Side-chain substitutions in a minibinder against UPF0250 protein BU488

An arginine stands out from a polar loop of UPF0250 protein BU488, from Buchnera aphidicola subsp. Acyrthosiphon pisum. The binding site on this target takes in that loop, several strands and some largely nonpolar helical surface. The binder was a helical protein of 78 residues, and each variant was compared with the best design so far. All structures and binding outcomes described here came from computation, and none was measured.

Target sequence: MKTKLREMLRFPCFFTYKIIGLAQPELIDQIIKVIQIQIPGDYTPQVKSSNRGNYLSVSITICAKNFEQIECLYHEISKINIVRMVL

Starting binder sequence: NPADKLTDEQVKAIIKEIKKNMIETFRLMLLREQGGEEAIKKDLKELAELVNGDPDSREDVLYDYIMFKMQLEKAEAQ

Co-folded model of the target and the binder:
Amino acid sequence: MKTKLREMLRFPCFFTYKIIGLAQPELIDQIIKVIQIQIPGDYTPQVKSSNRGNYLSVSITICAKNFEQIECLYHEISKINIVRMVL
Amino acid sequence: NPADKLTDEQVKAIIKEIKKNMIETFRLMLLREQGGEEAIKKDLKELAELVNGDPDSREDVLYDYIMFKMQLEKAEAQ
């Protein structure tokens, strides 16, 4: 990756993922499980439901030590079957 | 801090571009899964309302911009 994204962030830093996924009971737990593998901690996600209740917006803030953690979590969260987009 | 270098006009433009591209990404994903513009209409509206309902802040704009650029780089690498 040859972009300037690495240069825009100073580490350690707080980074907030916004995740859009299907409104299934497993969504939040699967996201937290993926994050816990890389960055153990207590997470309190902020959750919004869509107007018809079919989708959730989940916001989780992590403390990233380096850009590689951000890239890894972005990739791992995106693998979750019921996740539609990571922002 | 890159956010300190942005004017209010630049912040608004970044937010608009990010939300536009998120909605287009949802549209393309739904078309692939469901096969037609009419079939996806309700789901796309629902996703767009969820995206547009979030409050905008200057700090969030920087992080959203970084995530948007990461998604563009991933798409270009494919």
């Amino acid at each position: 990756m040859k972009t300037k994204l690495r240069e825009m962030l100073r580490f350690p830093c707080f980074f907030t993922y916004k995740i859009i996924g299907l409104a299934q009971p497993e969504l939040i737990d699967q996201i937290i499980k993926v994050i816990q593998i890389q960055i153990p901690g207590d997470y309190t996600p902020q959750v919004k439901s869509s107007n018809r209740g079919n989708y959730l917006s989940v916001s989780i803030t992590i403390c990233a030590k380096n850009f590689e953690q951000i890239e890894c979590l972005y990739h791992e969260i995106s693998k979750i079957n019921i996740v539609r987009m990571v922002l | 801090n890159p956010a300190d270098k942005l004017t209010d006009e630049q912040v608004k433009a970044i937010i608009k571009e990010i939300k536009k591209n998120m909605i287009e990404t949802f549209r393309l994903m739904l078309l692939r899964e469901q096969g037609g513009e009419e079939a996806i209409k309700k789901d796309l509206k629902e996703l767009a309302e969820l995206v547009n309902g979030d409050p905008d802040s200057r700090e969030d704009v920087l992080y959203d911009y970084i995530m948007f650029k990461m998604q563009l780089e991933k798409a270009e690498a494919q």

In the starting model, the binder's first helix laid Met22 and Phe26 against target Met85. Its second helix met the loop around target Arg52, chiefly through Glu46. Its third helix rested Tyr63, Ile66, Met67 and Met70 on a surface that included target Leu5, Leu9, Phe15 and Tyr74.

1. With p.Met22Leu in the first helix, predicted binding came out about equal to that of the starting design. Methionine had touched target Met85 and Leu87, whereas the shorter, branched leucine reached only Met85. A salt bridge to target Arg84 was lost elsewhere and one to target Lys4 appeared, so the changes may have balanced. The starting design was retained.

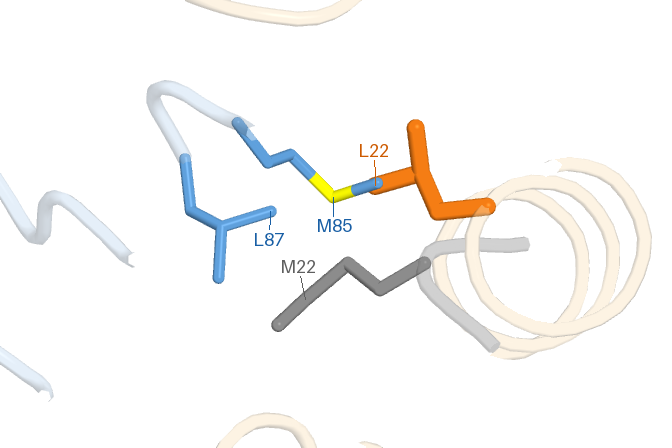
Position 22 in p.Met22Leu, with the old side chain gray, the new one orange, and target Met85 and Leu87 blue. The close-ups each come from a single predicted structure, whose polar contacts are dashed; the description keeps to bonds found in a majority of the models.

2. After p.Asp60Gln in the third helix, the binder showed a gain in predicted affinity over the starting design. Aspartate had made no lasting contact, but glutamine lay against target Thr16, a strand residue, and formed hydrogen bonds to its side chain and backbone. The longer side chain, whose amide can both donate and accept hydrogen bonds, probably suited this strand better. The substitution was carried forward.

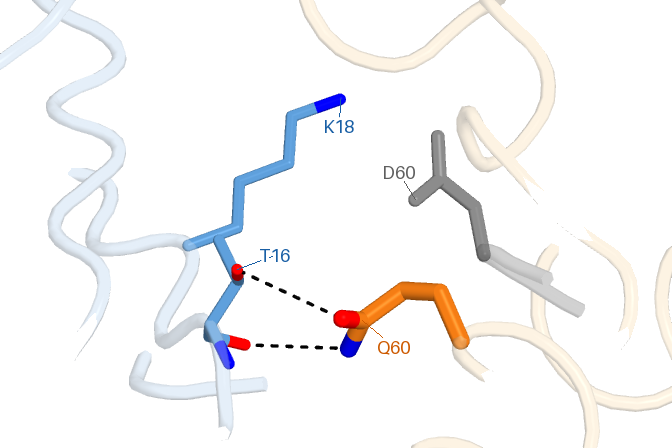
The p.Asp60Gln substitution beside target Thr16 and Lys18.

3. When p.Lys74Thr was made in the third helix, modelled binding stayed about level with the best design so far. Lysine had formed a salt bridge with target Glu71 and a hydrogen bond to target His75, while threonine only grazed target Tyr74 and His75. The lysine's interactions apparently contributed little, as is common where water competes for polar groups. Lysine was kept.

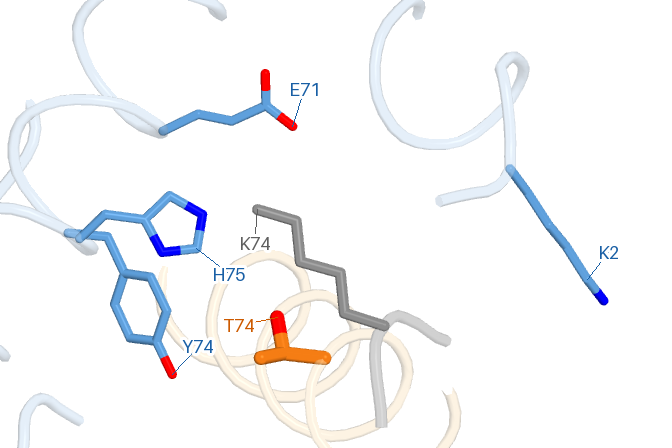
The p.Lys74Thr substitution with target Glu71, Tyr74 and His75.

4. What p.Gln60Ser did to predicted binding was weaken it. Glutamine's hydrogen bonds and packing with target Thr16 disappeared, and serine found no regular partner. Serine is polar too, but like the original aspartate it is shorter than glutamine, which suggested that reach mattered at this third-helix position. Gln60 remained in the binder.

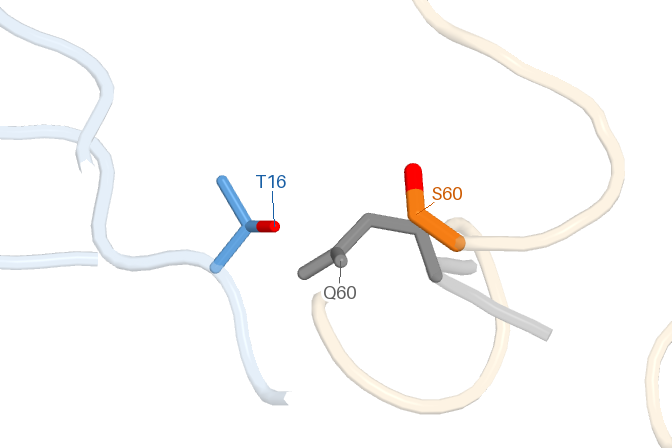
The p.Gln60Ser substitution beside target Thr16.

5. With p.Met22Leu made again, now in the binder carrying Gln60, computed binding came out about equal to that of the best design so far. This time leucine touched both target Met85 and Leu87, as methionine had. Either nonpolar side chain seemed adequate for this patch, and methionine was retained.

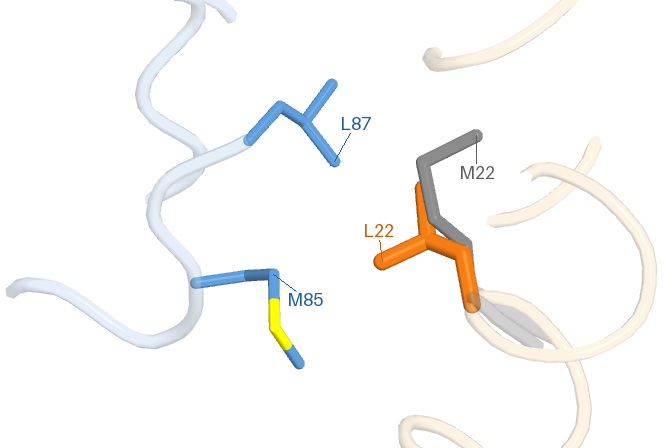
The p.Met22Leu substitution with target Met85 and Leu87.

6. After p.Asp54Met, in the loop between the second and third helices, the binder showed a slight gain in predicted affinity. Aspartate had lacked a steady partner, whereas methionine rested against target Lys18. Binder Asp64 also gained a salt bridge to that lysine. A lysine has a hydrocarbon stem beneath its charged tip, which may explain why a flexible nonpolar neighbor suited it. This variant became the best design so far.

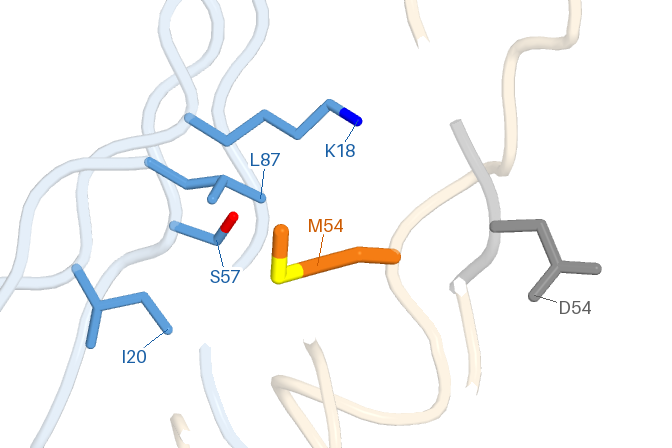
The p.Asp54Met substitution near target Lys18, Ile20, Ser57 and Leu87, with the old binder laid onto the new pose.

7. When p.Phe68Ala was made in the third helix, predicted binding went up by a large margin. Phenylalanine had made no persistent contact with the target, and alanine only brushed target Leu87, so the local contacts did not explain the gain. Elsewhere, binder Pro55 settled against target Lys18 and Ser59, and binder Pro2 against target Met8, while some other packing was lost. Removing the bulky ring may have let the binder seat more comfortably. Alanine was carried forward.

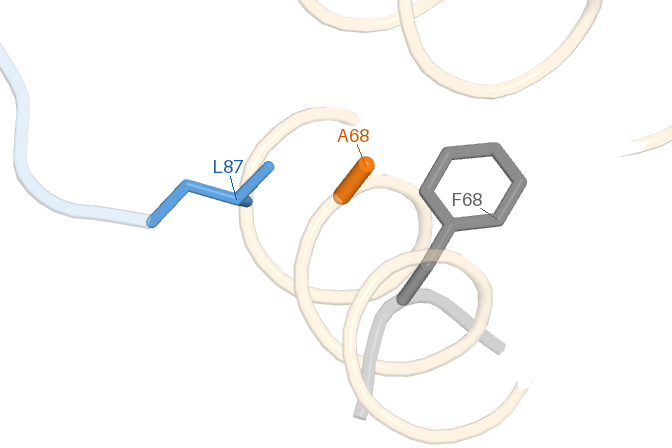
The p.Phe68Ala substitution near target Leu87, with the old binder superimposed on the new pose.

8. What p.Lys42Ile did to modelled binding was leave it much as it was. In the second helix, lysine had lain against target Arg52 and made a hydrogen bond to it through the binder backbone. Isoleucine kept only the packing, and binder Asp43 and Glu46 lost their salt bridges to the arginine. New hydrogen bonds elsewhere may have compensated. The substitution was not kept.

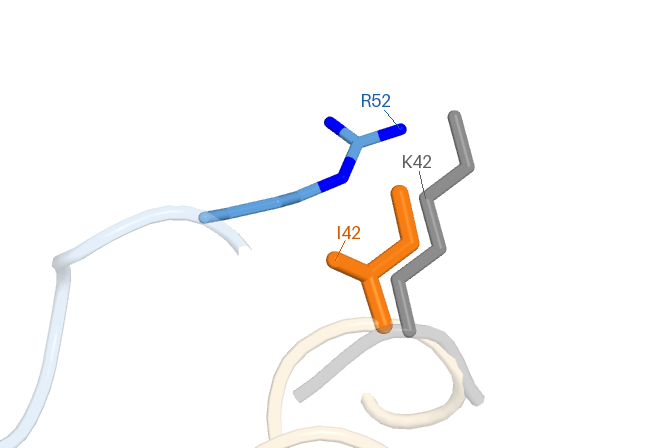
The p.Lys42Ile substitution beside target Arg52.

9. With p.Glu49Gln in the second helix, predicted binding came out about equal to that of the best design so far. Glutamate had formed a hydrogen bond with target Asn51, and glutamine bonded to the backbone of the same residue while resting against it. One polar contact replaced another, so the negative charge appeared dispensable. Glutamate stayed.

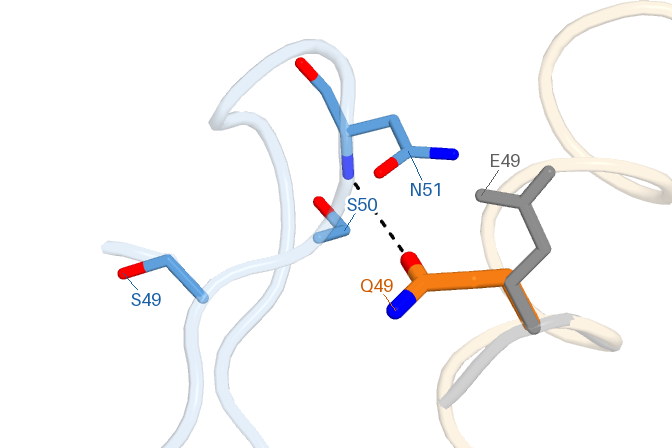
The p.Glu49Gln substitution with target Ser49, Ser50 and Asn51.

10. After p.Gln10Glu in the first helix, the binder showed roughly the same computed affinity as the best design so far. Neither side chain held a contact with the target, so the added charge presumably had little to act on. Glutamine was retained.

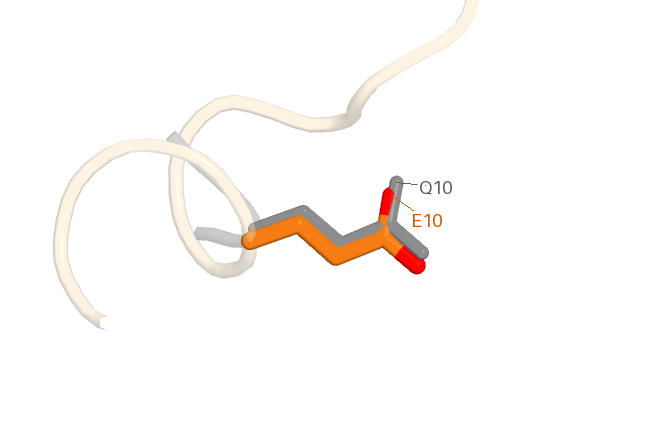
The p.Gln10Glu substitution, with no target residue close enough to be drawn.

11. When p.Tyr63Ile was made in the third helix, predicted binding went down. Tyrosine had nestled against target Leu5, Leu9 and Phe15. Isoleucine touched all of these and target Met8 as well, but binder Pro2, Leu50 and Pro55 lost contacts elsewhere. The broad aromatic ring probably fitted this nonpolar surface better than a short, branched side chain, since touching more neighbors need not mean fitting them more closely. Tyrosine was kept.

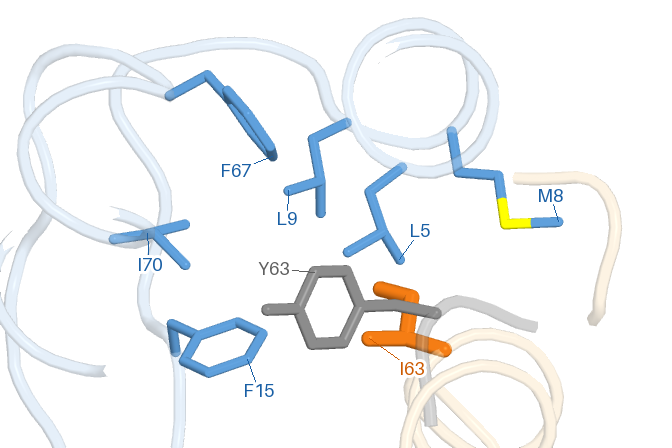
The p.Tyr63Ile substitution among target Leu5, Met8, Leu9 and Phe15.

12. What p.Gln71Tyr did to computed binding was leave it essentially unchanged. Both side chains at this third-helix position made hydrogen bonds to target Tyr74 and the backbone of target Val86. Tyrosine added packing against those residues and target Met85 and Leu87, but binder Phe26 and Met29 lost touch with target Arg84, perhaps cancelling any benefit. Glutamine remained.

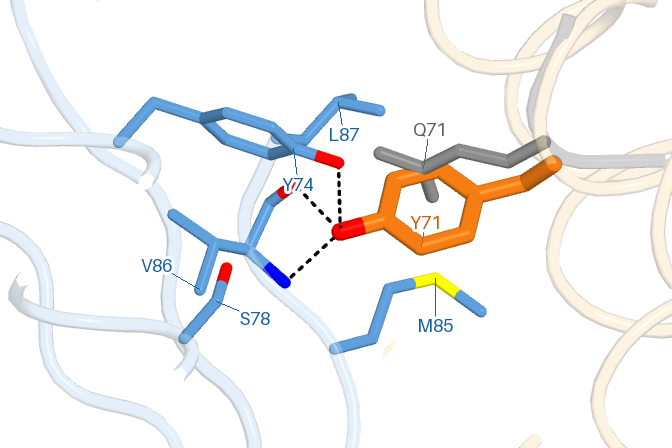
The p.Gln71Tyr substitution with target Tyr74, Met85, Val86 and Leu87.

13. With p.Phe26Gln in the first helix, predicted binding came out far weaker than for the best design so far. Phenylalanine had covered target Ile20, Arg84 and Met85, all on strands. Glutamine still touched the last two and made a hydrogen bond to the arginine's backbone, but it no longer reached the isoleucine. The binder shifted, and its Thr25 and Met29 lost their packing. A polar amide seemed a poor replacement for the ring's nonpolar surface, and the substitution was set aside.

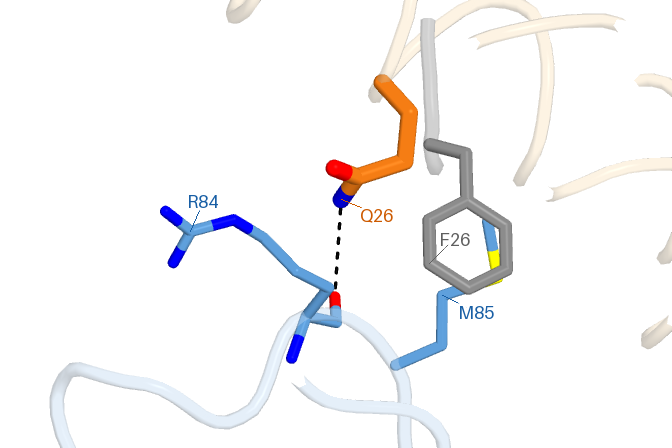
The p.Phe26Gln substitution near target Arg84 and Met85, with the old binder laid onto the new pose.

14. After p.Glu46Gln in the second helix, the binder showed near parity in predicted affinity with the best design so far. Glutamine gave up the salt bridge to target Arg52 and the hydrogen bonds to the backbone of target Arg52 and Gly53. It preserved the packing and the hydrogen bonds to target Ser50 and Asn54, suggesting that fit to the loop mattered more than charge. Glutamate was retained.

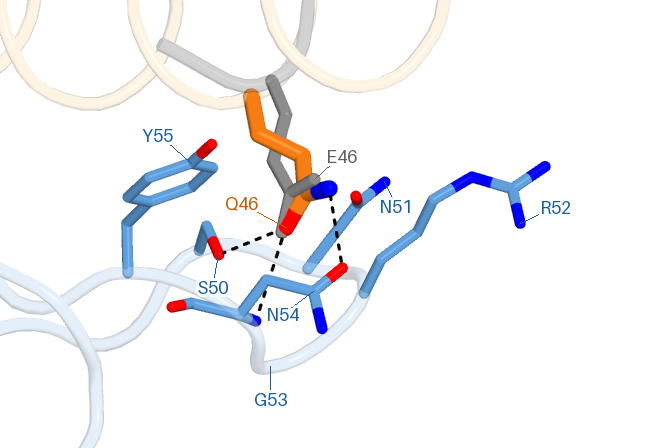
The p.Glu46Gln substitution beside target Ser50 through Tyr55.

15. When p.Lys42Asp was made in the second helix, modelled binding stayed about where it was. Aspartate formed a salt bridge with target Arg52 in place of lysine's backbone hydrogen bond, but binder Asp43 and Glu46 lost their own bridges to it. The arginine appeared simply to have changed partners. Lysine stayed.

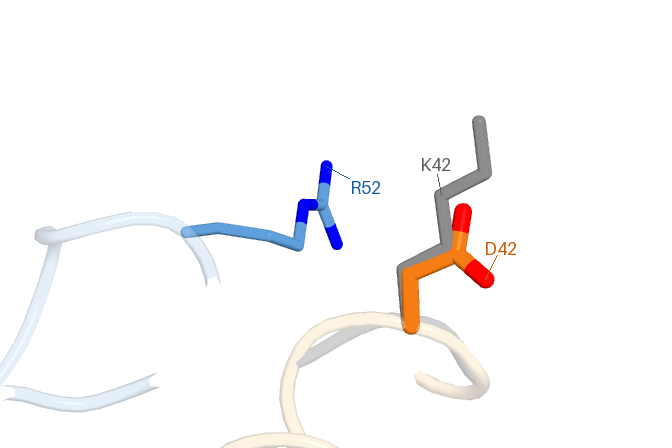
The p.Lys42Asp substitution beside target Arg52.

16. What p.Phe26Glu did to predicted binding was weaken it greatly. The variant could not be placed reliably on the target, so no contacts could be assigned to glutamate. As with glutamine, a likely cause was loss of the ring that had covered target Ile20, Arg84 and Met85, perhaps compounded by the cost of burying a charge. Phenylalanine was kept.

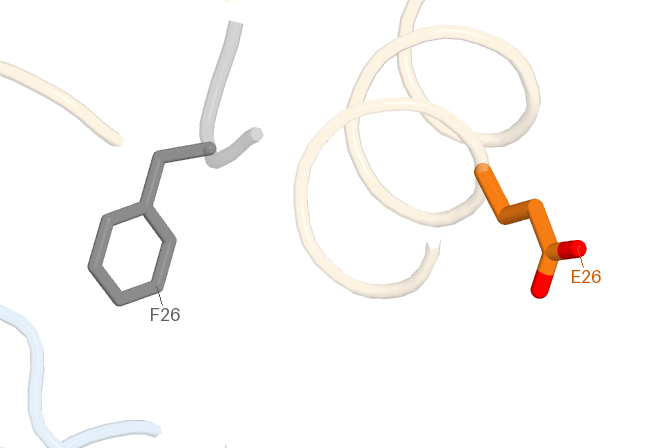
The p.Phe26Glu substitution, with the old binder laid onto the new pose and no target residue close enough to be drawn.

The best design overall was that of step 7, which combined p.Asp54Met, p.Asp60Gln and p.Phe68Ala. It was predicted to bind far better than the starting design, and its interface was modelled with confidence.

Final binder sequence: NPADKLTDEQVKAIIKEIKKNMIETFRLMLLREQGGEEAIKKDLKELAELVNGMPDSREQVLYDYIMAKMQLEKAEAQ

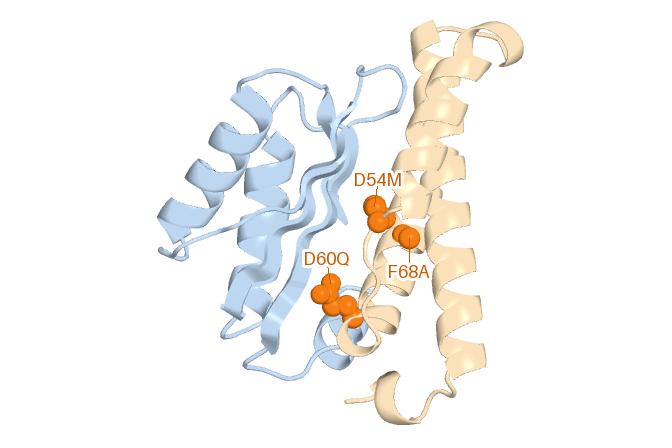
The whole final complex, with the target pale blue, the binder pale orange and the side chains that differ from the start as orange spheres.

Against this target, the predictions favored aromatic side chains on two nonpolar patches: binder Phe26 over target Ile20 and Met85, and binder Tyr63 against target Leu5, Leu9 and Phe15. They also favored glutamine at binder position 60, long enough to bond with the backbone of target Thr16. Alanine was strongly preferred to phenylalanine at binder position 68, and methionine slightly to aspartate at binder position 54, beside target Lys18.

Binder Glu46 and Gln71 supplied hydrogen bonds but tolerated replacements that kept some or all of them, and changing the charges around target Arg52 brought no predicted advantage. The choices to avoid in the binder, according to the predictions, were a short polar side chain at position 60, isoleucine in place of the ring at 63, a bulky ring at 68, and a polar or charged residue at 26.